# Binder designs against a leucine-rich repeat protein

The target is a leucine-rich repeat domain-containing protein from Bacteroides thetaiotaomicron.

Target sequence: MDIPGSVTDLGKNTEVSTSQYEGWVFENCTNLSTITLHEGLKKLYVSTFSRCGVVSINIPTTVTDIPDYAFQECQNLERVTWHNGITQIGEAAFLRCRSLKAITIPTGVTVLRNNLFDECANLQYVTLHHNITEIQVRAFT

Starting binder: MEEKYEKLVNKFGVMLIEYDDGSKDYGGMMGYDPEKQSFEEWLEELREFAKEENFSEEEIENIIESMKEAYNQ

Modelled complex:
Amino acid sequence: MDIPGSVTDLGKNTEVSTSQYEGWVFENCTNLSTITLHEGLKKLYVSTFSRCGVVSINIPTTVTDIPDYAFQECQNLERVTWHNGITQIGEAAFLRCRSLKAITIPTGVTVLRNNLFDECANLQYVTLHHNITEIQVRAFT
Amino acid sequence: MEEKYEKLVNKFGVMLIEYDDGSKDYGGMMGYDPEKQSFEEWLEELREFAKEENFSEEEIENIIESMKEAYNQ
């Protein structure tokens, strides 16, 4: 599925735009294996991809914040491609991503929030940087 | 990556955390099965493995401490 390049806000709880979605837009889309996000996208909202069937996702350089629960229970997610312009990753954003084996934390991120990779049963390799100032409860377990 | 770290990850289910300066930290304990052995027995096996693979005493202490922190979560 391709999200149109004119979409700037995905999962926003706002009034009418044919290009805007309220939170949980792809929640429980377990058969949806691919989603393409274009560089026009500015904002993801809470739980936008919760329980989505995506195998890989590329975060556009125009997105700097990964919200709370954004990829919660994406059981098939194997690859996240993102960039060092990301400065915020929300609480439990990858909770129970059971297929994720490795992740590199963006250099702009200084806090690993609660439950960030909790129950990522196959997460074997994490690359961090020394800008990290806090690792909160269950960030990796 | 040195082979000893891959063995640590694969045999004991220890998560390897690598920093950009090459320094390492550890998390997870997915290789621990409480139906097979006590946590203390598992730590003892891990310690012996790390000695055999020539991890430094400082690194062994860090691995063990990280597993204890994970266990007490």

Every structure and binding outcome here comes from a computed prediction of the interface, not from measurement.

## The binder's strand and first helix

The first design changes the binder's asparagine 10 to histidine and leucine 16 to proline. Asn10, in the helix, grazes target Gln124. Leu16, in the strand, forms backbone hydrogen bonds with target Gln124 and Val126 and rests against Tyr125. Due to these changes, the predicted interaction is severely undermined. No reliable complex emerges, plausibly because proline lacks the amide hydrogen used in strand pairing. The starting binder remains the current lead.

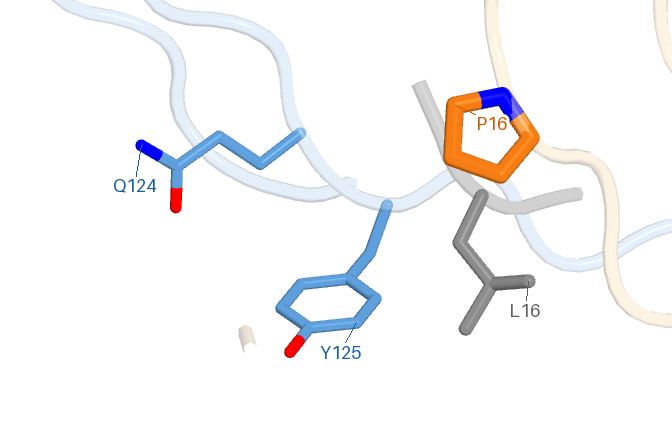
Leucine 16 to proline beside Gln124 and Tyr125, with the old side chain gray, the new one orange and target residues blue. Here and below, any dashes link polar atoms that lie close in one sampled model; the text counts only contacts that most of the models share.

The next design changes leucine 16 to isoleucine and aspartate 20 to leucine. Asp20, in the loop after the strand, makes a backbone bond to target Leu128 and touches His129. Relative to the current lead, the pair is likely very detrimental to binding. The binder cannot be placed with confidence. Isoleucine suits strands, so the cause may be its different shape or the loss of a polar loop residue.

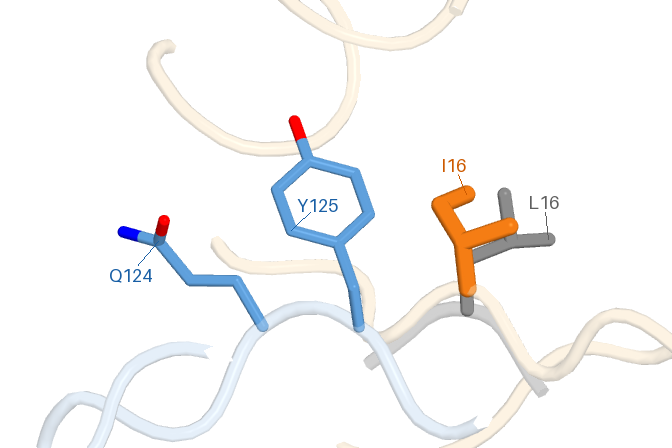
Leucine 16 to isoleucine, with target Gln124 and Tyr125.

Glutamate 3 to threonine comes with methionine 15 to valine. Helical Glu3 has no steady target contact, while Met15, in the strand, lies against target Leu123, Gln124, Val126 and Phe140. This variant is predicted to be a much weaker binder than the current lead. Its position is uncertain, and valine may be too short to cover that largely hydrophobic patch.

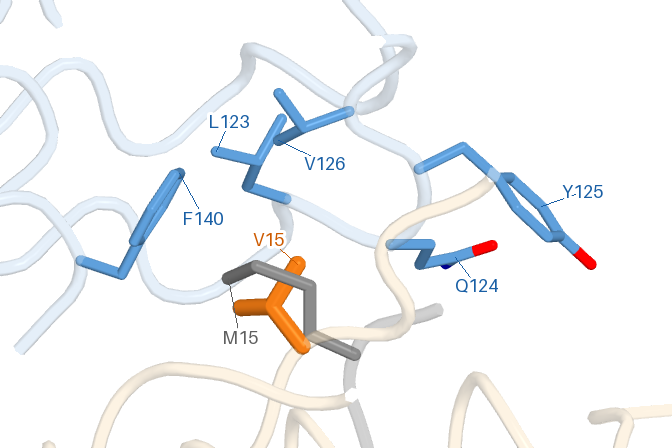
Methionine 15 to valine, with target Leu123, Gln124, Tyr125, Val126 and Phe140.

Another design changes valine 9 to alanine and glutamate 18 to glutamine. Val9 reaches from the helix to target Gln124 and Tyr125, and Glu18, in the strand, pairs its backbone with target Val126 and Leu128. The takeaway is that predicted binding deteriorates. No dependable complex is modelled. Alanine offers less packing surface and glutamine removes a charge, and either could matter.

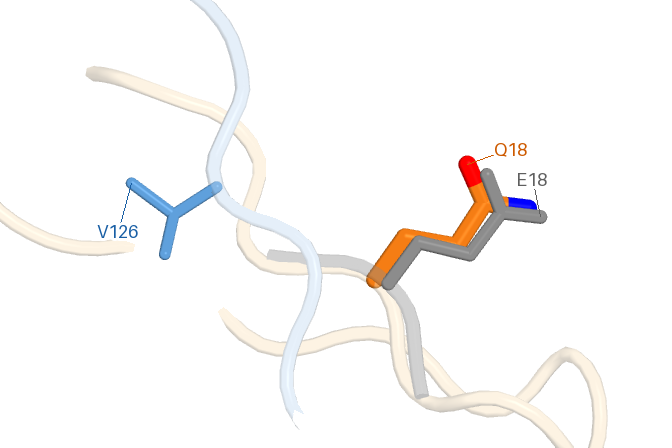
Glutamate 18 to glutamine, with target Val126.

Leucine 16 to valine and glutamate 18 to aspartate alter two residues that pair with the target's backbone. Set against the current lead, the variant's predicted binding is far inferior. The binding mode is unresolved. Both replacements are shorter, suggesting that side-chain reach matters even where the hydrogen bonds come from the backbone.

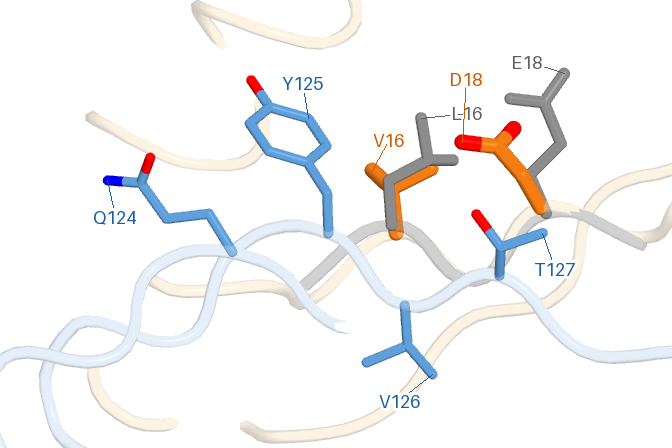
Leucine 16 to valine and glutamate 18 to aspartate, with target Gln124, Tyr125, Val126 and Thr127.

Methionine 1 to tryptophan accompanies leucine 16 to lysine. Both original residues touch target Tyr125. The predicted consequence is greatly weakened binding, with no trustworthy placement. Leucine may fit that ring better than any replacement tried, although each has come with a second change.

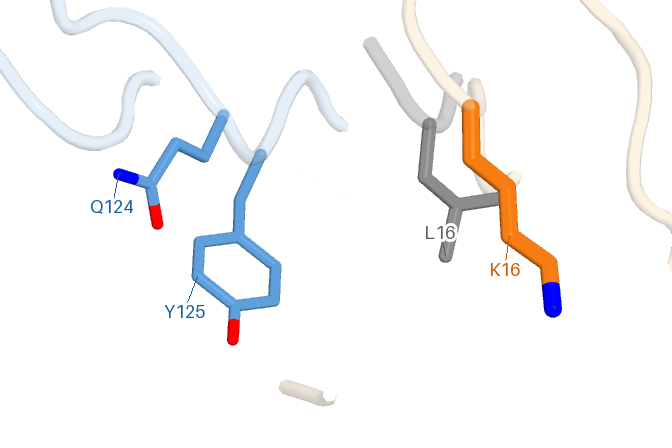
Leucine 16 to lysine, with target Gln124 and Tyr125.

The following design changes glutamate 6 to aspartate and aspartate 20 to alanine. Helical Glu6 brushes target Tyr125, and Asp20 meets target Leu128 and His129. Due to this pair, the modelled interaction is badly undermined, and the complex is ill defined. Aspartate is a poorer helix former than glutamate, while alanine may remove support for the loop's shape.

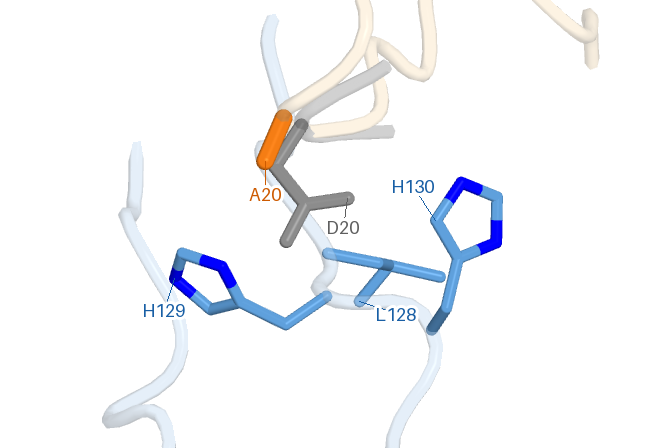
Aspartate 20 to alanine, with target Leu128, His129 and His130.

## The face toward target Gln124 and Leu128

Valine 9 to phenylalanine is combined with isoleucine 17 to phenylalanine. Val9 touches target Gln124 and Tyr125, while Ile17, in the strand, touches only target Leu128. Relative to the current lead, the pair is likely highly beneficial for binding, and both changes are carried forward.

Phe9 lies against target Asn122, Leu123 and Gln124, and Phe17 spans target Val126, Leu128 and Phe140. Elsewhere, binder Met1 gains contact with target Gln124, and binder Glu18 now touches and hydrogen bonds to target Tyr125. Binder Met15 loses target Val126, and binder Met30 loses target Ala121. The larger rings probably bury more surface, though their contributions cannot be separated.

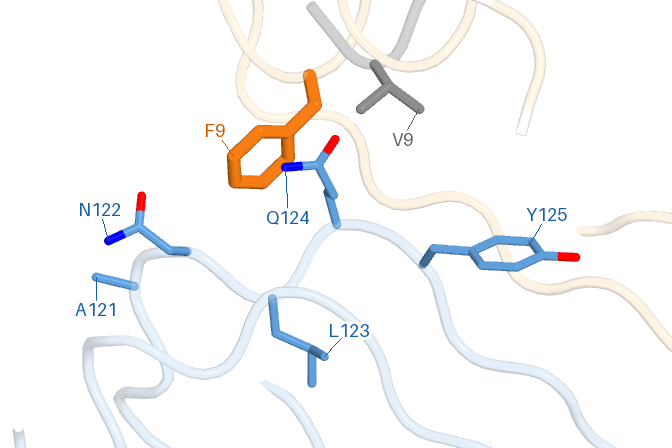
Valine 9 to phenylalanine, with target Ala121, Asn122, Leu123, Gln124 and Tyr125.

The next design changes phenylalanine 17 to isoleucine and methionine 30 to alanine. Phe17 covers target Val126, Leu128 and Phe140, and Met30, in a loop, now rests on target Thr141. The variant is predicted to be a weaker binder than the current lead. Ile17 reaches only Leu128 and Ala30 just skims Thr141, although binder Met15 picks up target Gln124 and Val126. Lost aromatic coverage is a likely cause, but Ala30 may contribute.

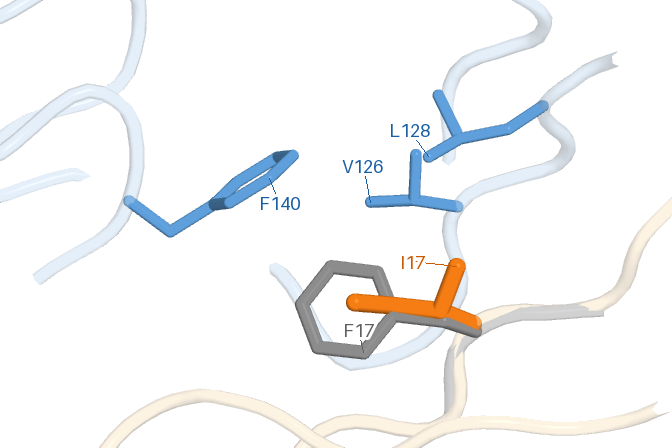
Phenylalanine 17 to isoleucine, with target Val126, Leu128 and Phe140.

Glutamate 6 to tyrosine and phenylalanine 9 to glycine both fall in the helix. Glu6 lightly touches target Gln124, and Phe9 covers target Asn122 through Gln124. Here the takeaway is that predicted binding deteriorates sharply. No convincing complex forms in the model. Glycine removes the ring and may also loosen the helix.

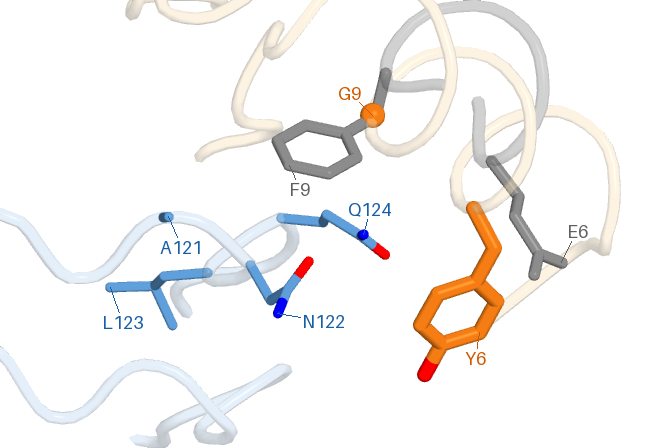
Phenylalanine 9 to glycine and glutamate 6 to tyrosine, with target Ala121, Asn122, Leu123 and Gln124.

## Along the target from Tyr125 to His130

Glutamate 18 to tyrosine is paired with aspartate 21 to asparagine. Glu18 bonds to target Tyr125 alongside its backbone pairing, and Asp21, in the loop, touches and hydrogen bonds to target His130. Compared with the current lead, modelled binding is far inferior, and placement is unreliable. Both changes remove carboxylates, which may be the preferred partners for these target side chains.

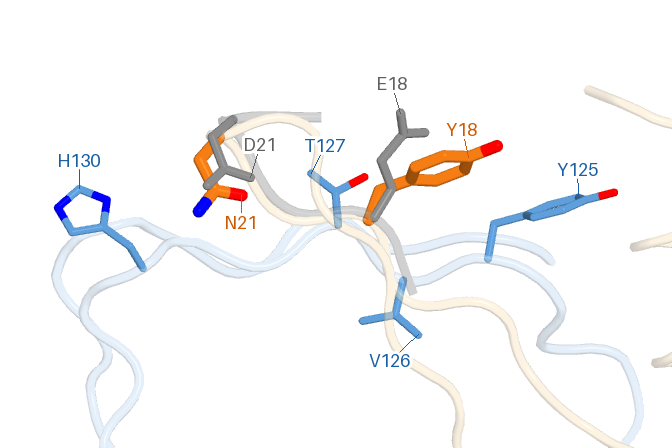
Glutamate 18 to tyrosine and aspartate 21 to asparagine, with target Tyr125, Val126, Thr127 and His130.

Another design changes phenylalanine 9 to leucine and glutamate 18 to aspartate, at the contacts with target Asn122 through Gln124 and with Tyr125, respectively. The expected consequence is much weaker binding. The complex is not resolved. Leucine stays hydrophobic and aspartate stays acidic, so shape and reach may matter as much as chemical class.

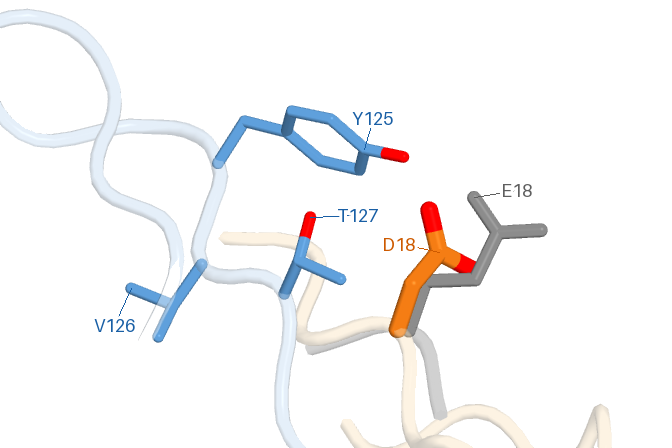
Glutamate 18 to aspartate, laid onto the earlier design's pose, with target Tyr125, Val126 and Thr127.

Glutamate 6 to methionine comes with aspartate 20 to glutamate. Glu6 is marginal to target Gln124, while Asp20 adjoins target Leu128 and His129. Due to these changes, the predicted interaction is strongly undermined, leaving no credible pose. Charge is kept at position 20, so the loop may depend on aspartate's short side chain, though Met6 could also be responsible.

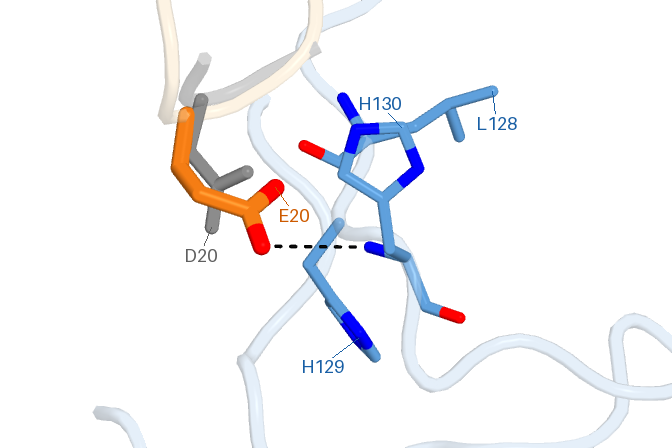
Aspartate 20 to glutamate, with target Leu128, His129 and His130.

The following design changes phenylalanine 9 to proline and tyrosine 19 to histidine. Phe9 meets target Asn122 through Gln124, and Tyr19, in the strand, lies along target Leu128, His129 and His130. The pair is likely very detrimental to binding relative to the current lead. The binder's position is again uncertain. Proline may disrupt the helix, and histidine offers a smaller ring.

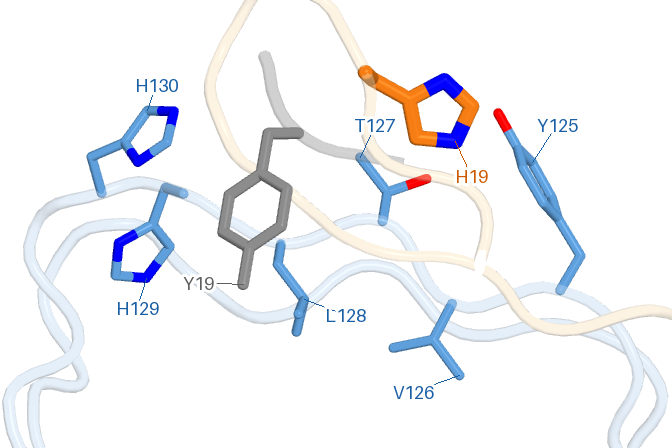
Tyrosine 19 to histidine, laid onto the earlier design's pose, with target Tyr125 through His130.

## The binder's loops and strand

Glycine 28 to arginine and methionine 30 to aspartate change the same loop. Gly28 has no steady target contact, and Met30 touches target Thr141. This variant is predicted to be a stronger binder than the current lead and takes its place, with both changes retained. Arg28 hydrogen bonds to the backbone of target Cys120 and Ala121, Asp30 makes no lasting contact, and binder Met15 gains target Gln124. Arginine's long reach and hydrogen bond donors suit backbone carbonyls and may explain the gain, but its effect is not isolated.

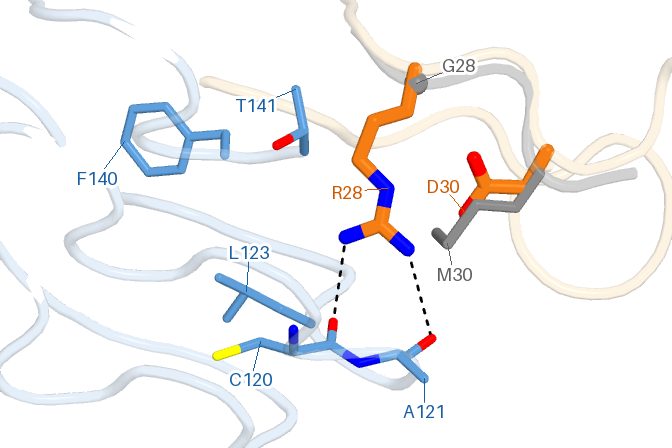
Glycine 28 to arginine and methionine 30 to aspartate, with target Cys120, Ala121, Leu123, Phe140 and Thr141.

Methionine 15 to histidine accompanies glutamate 18 to arginine. Met15 contacts target Leu123, Gln124 and Phe140, while Glu18 bonds to target Tyr125, Val126 and Leu128. The takeaway is a steep deterioration in predicted binding, without a dependable complex. Histidine puts a polar ring on a mostly hydrophobic patch and arginine reverses a charge, so either may be costly.

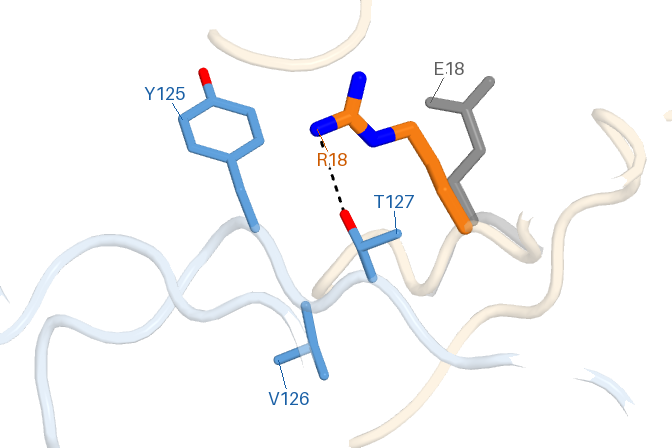
Glutamate 18 to arginine, with target Tyr125, Val126 and Thr127.

Another design combines asparagine 10 to tryptophan with glutamate 18 to arginine. Asn10 now has no steady target contact, and Glu18 pairs with the target strand and bonds to its Tyr125. Set against the current lead, predicted binding is far inferior. Yet Trp10 stays clear of the target, and Arg18 keeps the same hydrogen bonds and packing partner as glutamate. The contacts do not explain this result.

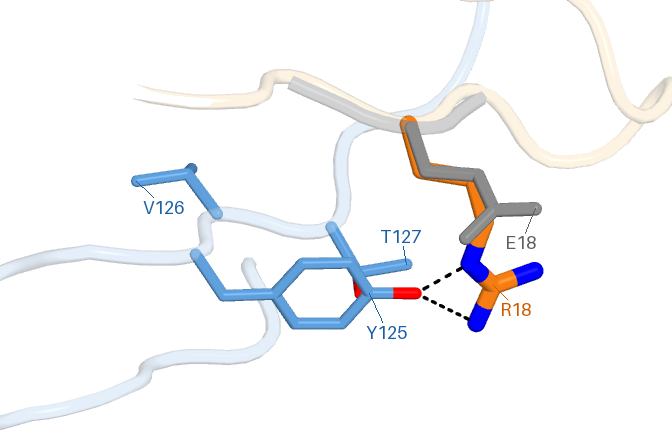
Glutamate 18 to arginine beside target Tyr125, Val126 and Thr127.

Aspartate 20 to glutamate comes with aspartate 21 to methionine. Asp20 meets target Leu128 and His129, and Asp21 bonds to target His130. The computed consequence is greatly weakened binding. Glu20 keeps aspartate's contacts and also touches His130, but Met21 has no stable hold on the target. The lost hydrogen bond is a plausible cause, though the longer side chain at position 20 may share the blame.

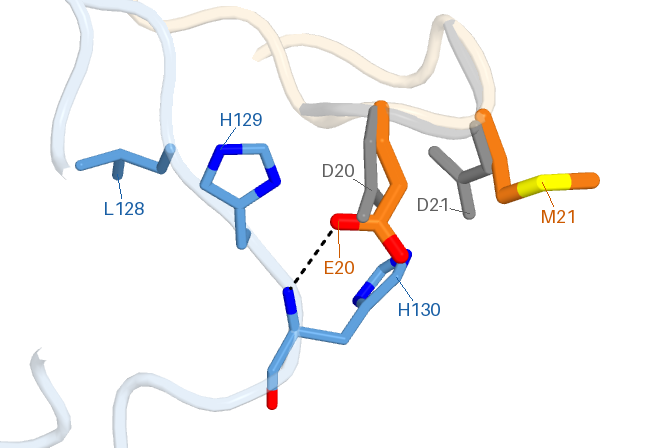
Aspartate 20 to glutamate and aspartate 21 to methionine, with target Leu128, His129 and His130.

## The whole interface

The best design carries valine 9 to phenylalanine, isoleucine 17 to phenylalanine, glycine 28 to arginine and methionine 30 to aspartate. Its interface is confidently modelled, and it is predicted to bind far better than the starting binder.

Final binder: MEEKYEKLFNKFGVMLFEYDDGSKDYGRMDGYDPEKQSFEEWLEELREFAKEENFSEEEIENIIESMKEAYNQ

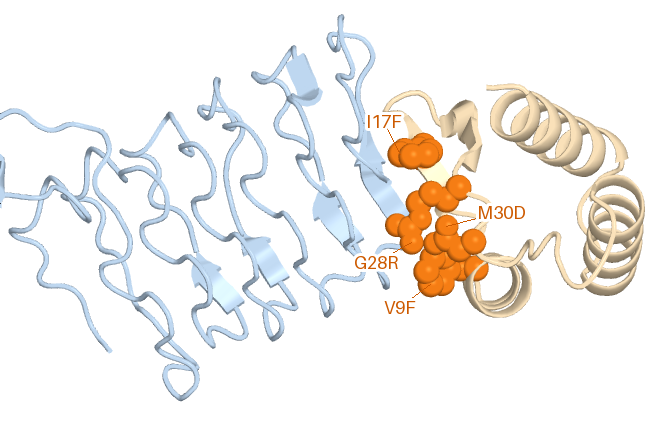
The whole final complex, with the target pale blue, the binder pale orange and side chains that differ from the start as orange spheres.

The predictions favor a binder that pairs its backbone, through Leu16, Glu18 and Asp20, with target Gln124, Val126 and Leu128. Around that pairing they favor large nonpolar side chains: Phe9 against target Asn122 through Gln124, Met15 and Phe17 over the patch formed by target Leu123, Val126, Leu128 and Phe140, and Met1 and Leu16 beside target Tyr125. Binder Tyr19 covers target Leu128 through His130.

The favored polar contacts are binder Glu18 to target Tyr125, binder Asp21 to target His130, and binder Arg28 to the backbone of target Cys120 and Ala121. The contact made by binder Met30 appears dispensable.

The predictions disfavor proline in the binder's strand or helix, smaller side chains at positions 9, 15, 17 and 19, and replacement of Leu16, Glu18, Asp20 or Asp21, even by close relatives. Because every design alters two positions, these single-residue preferences remain inferences.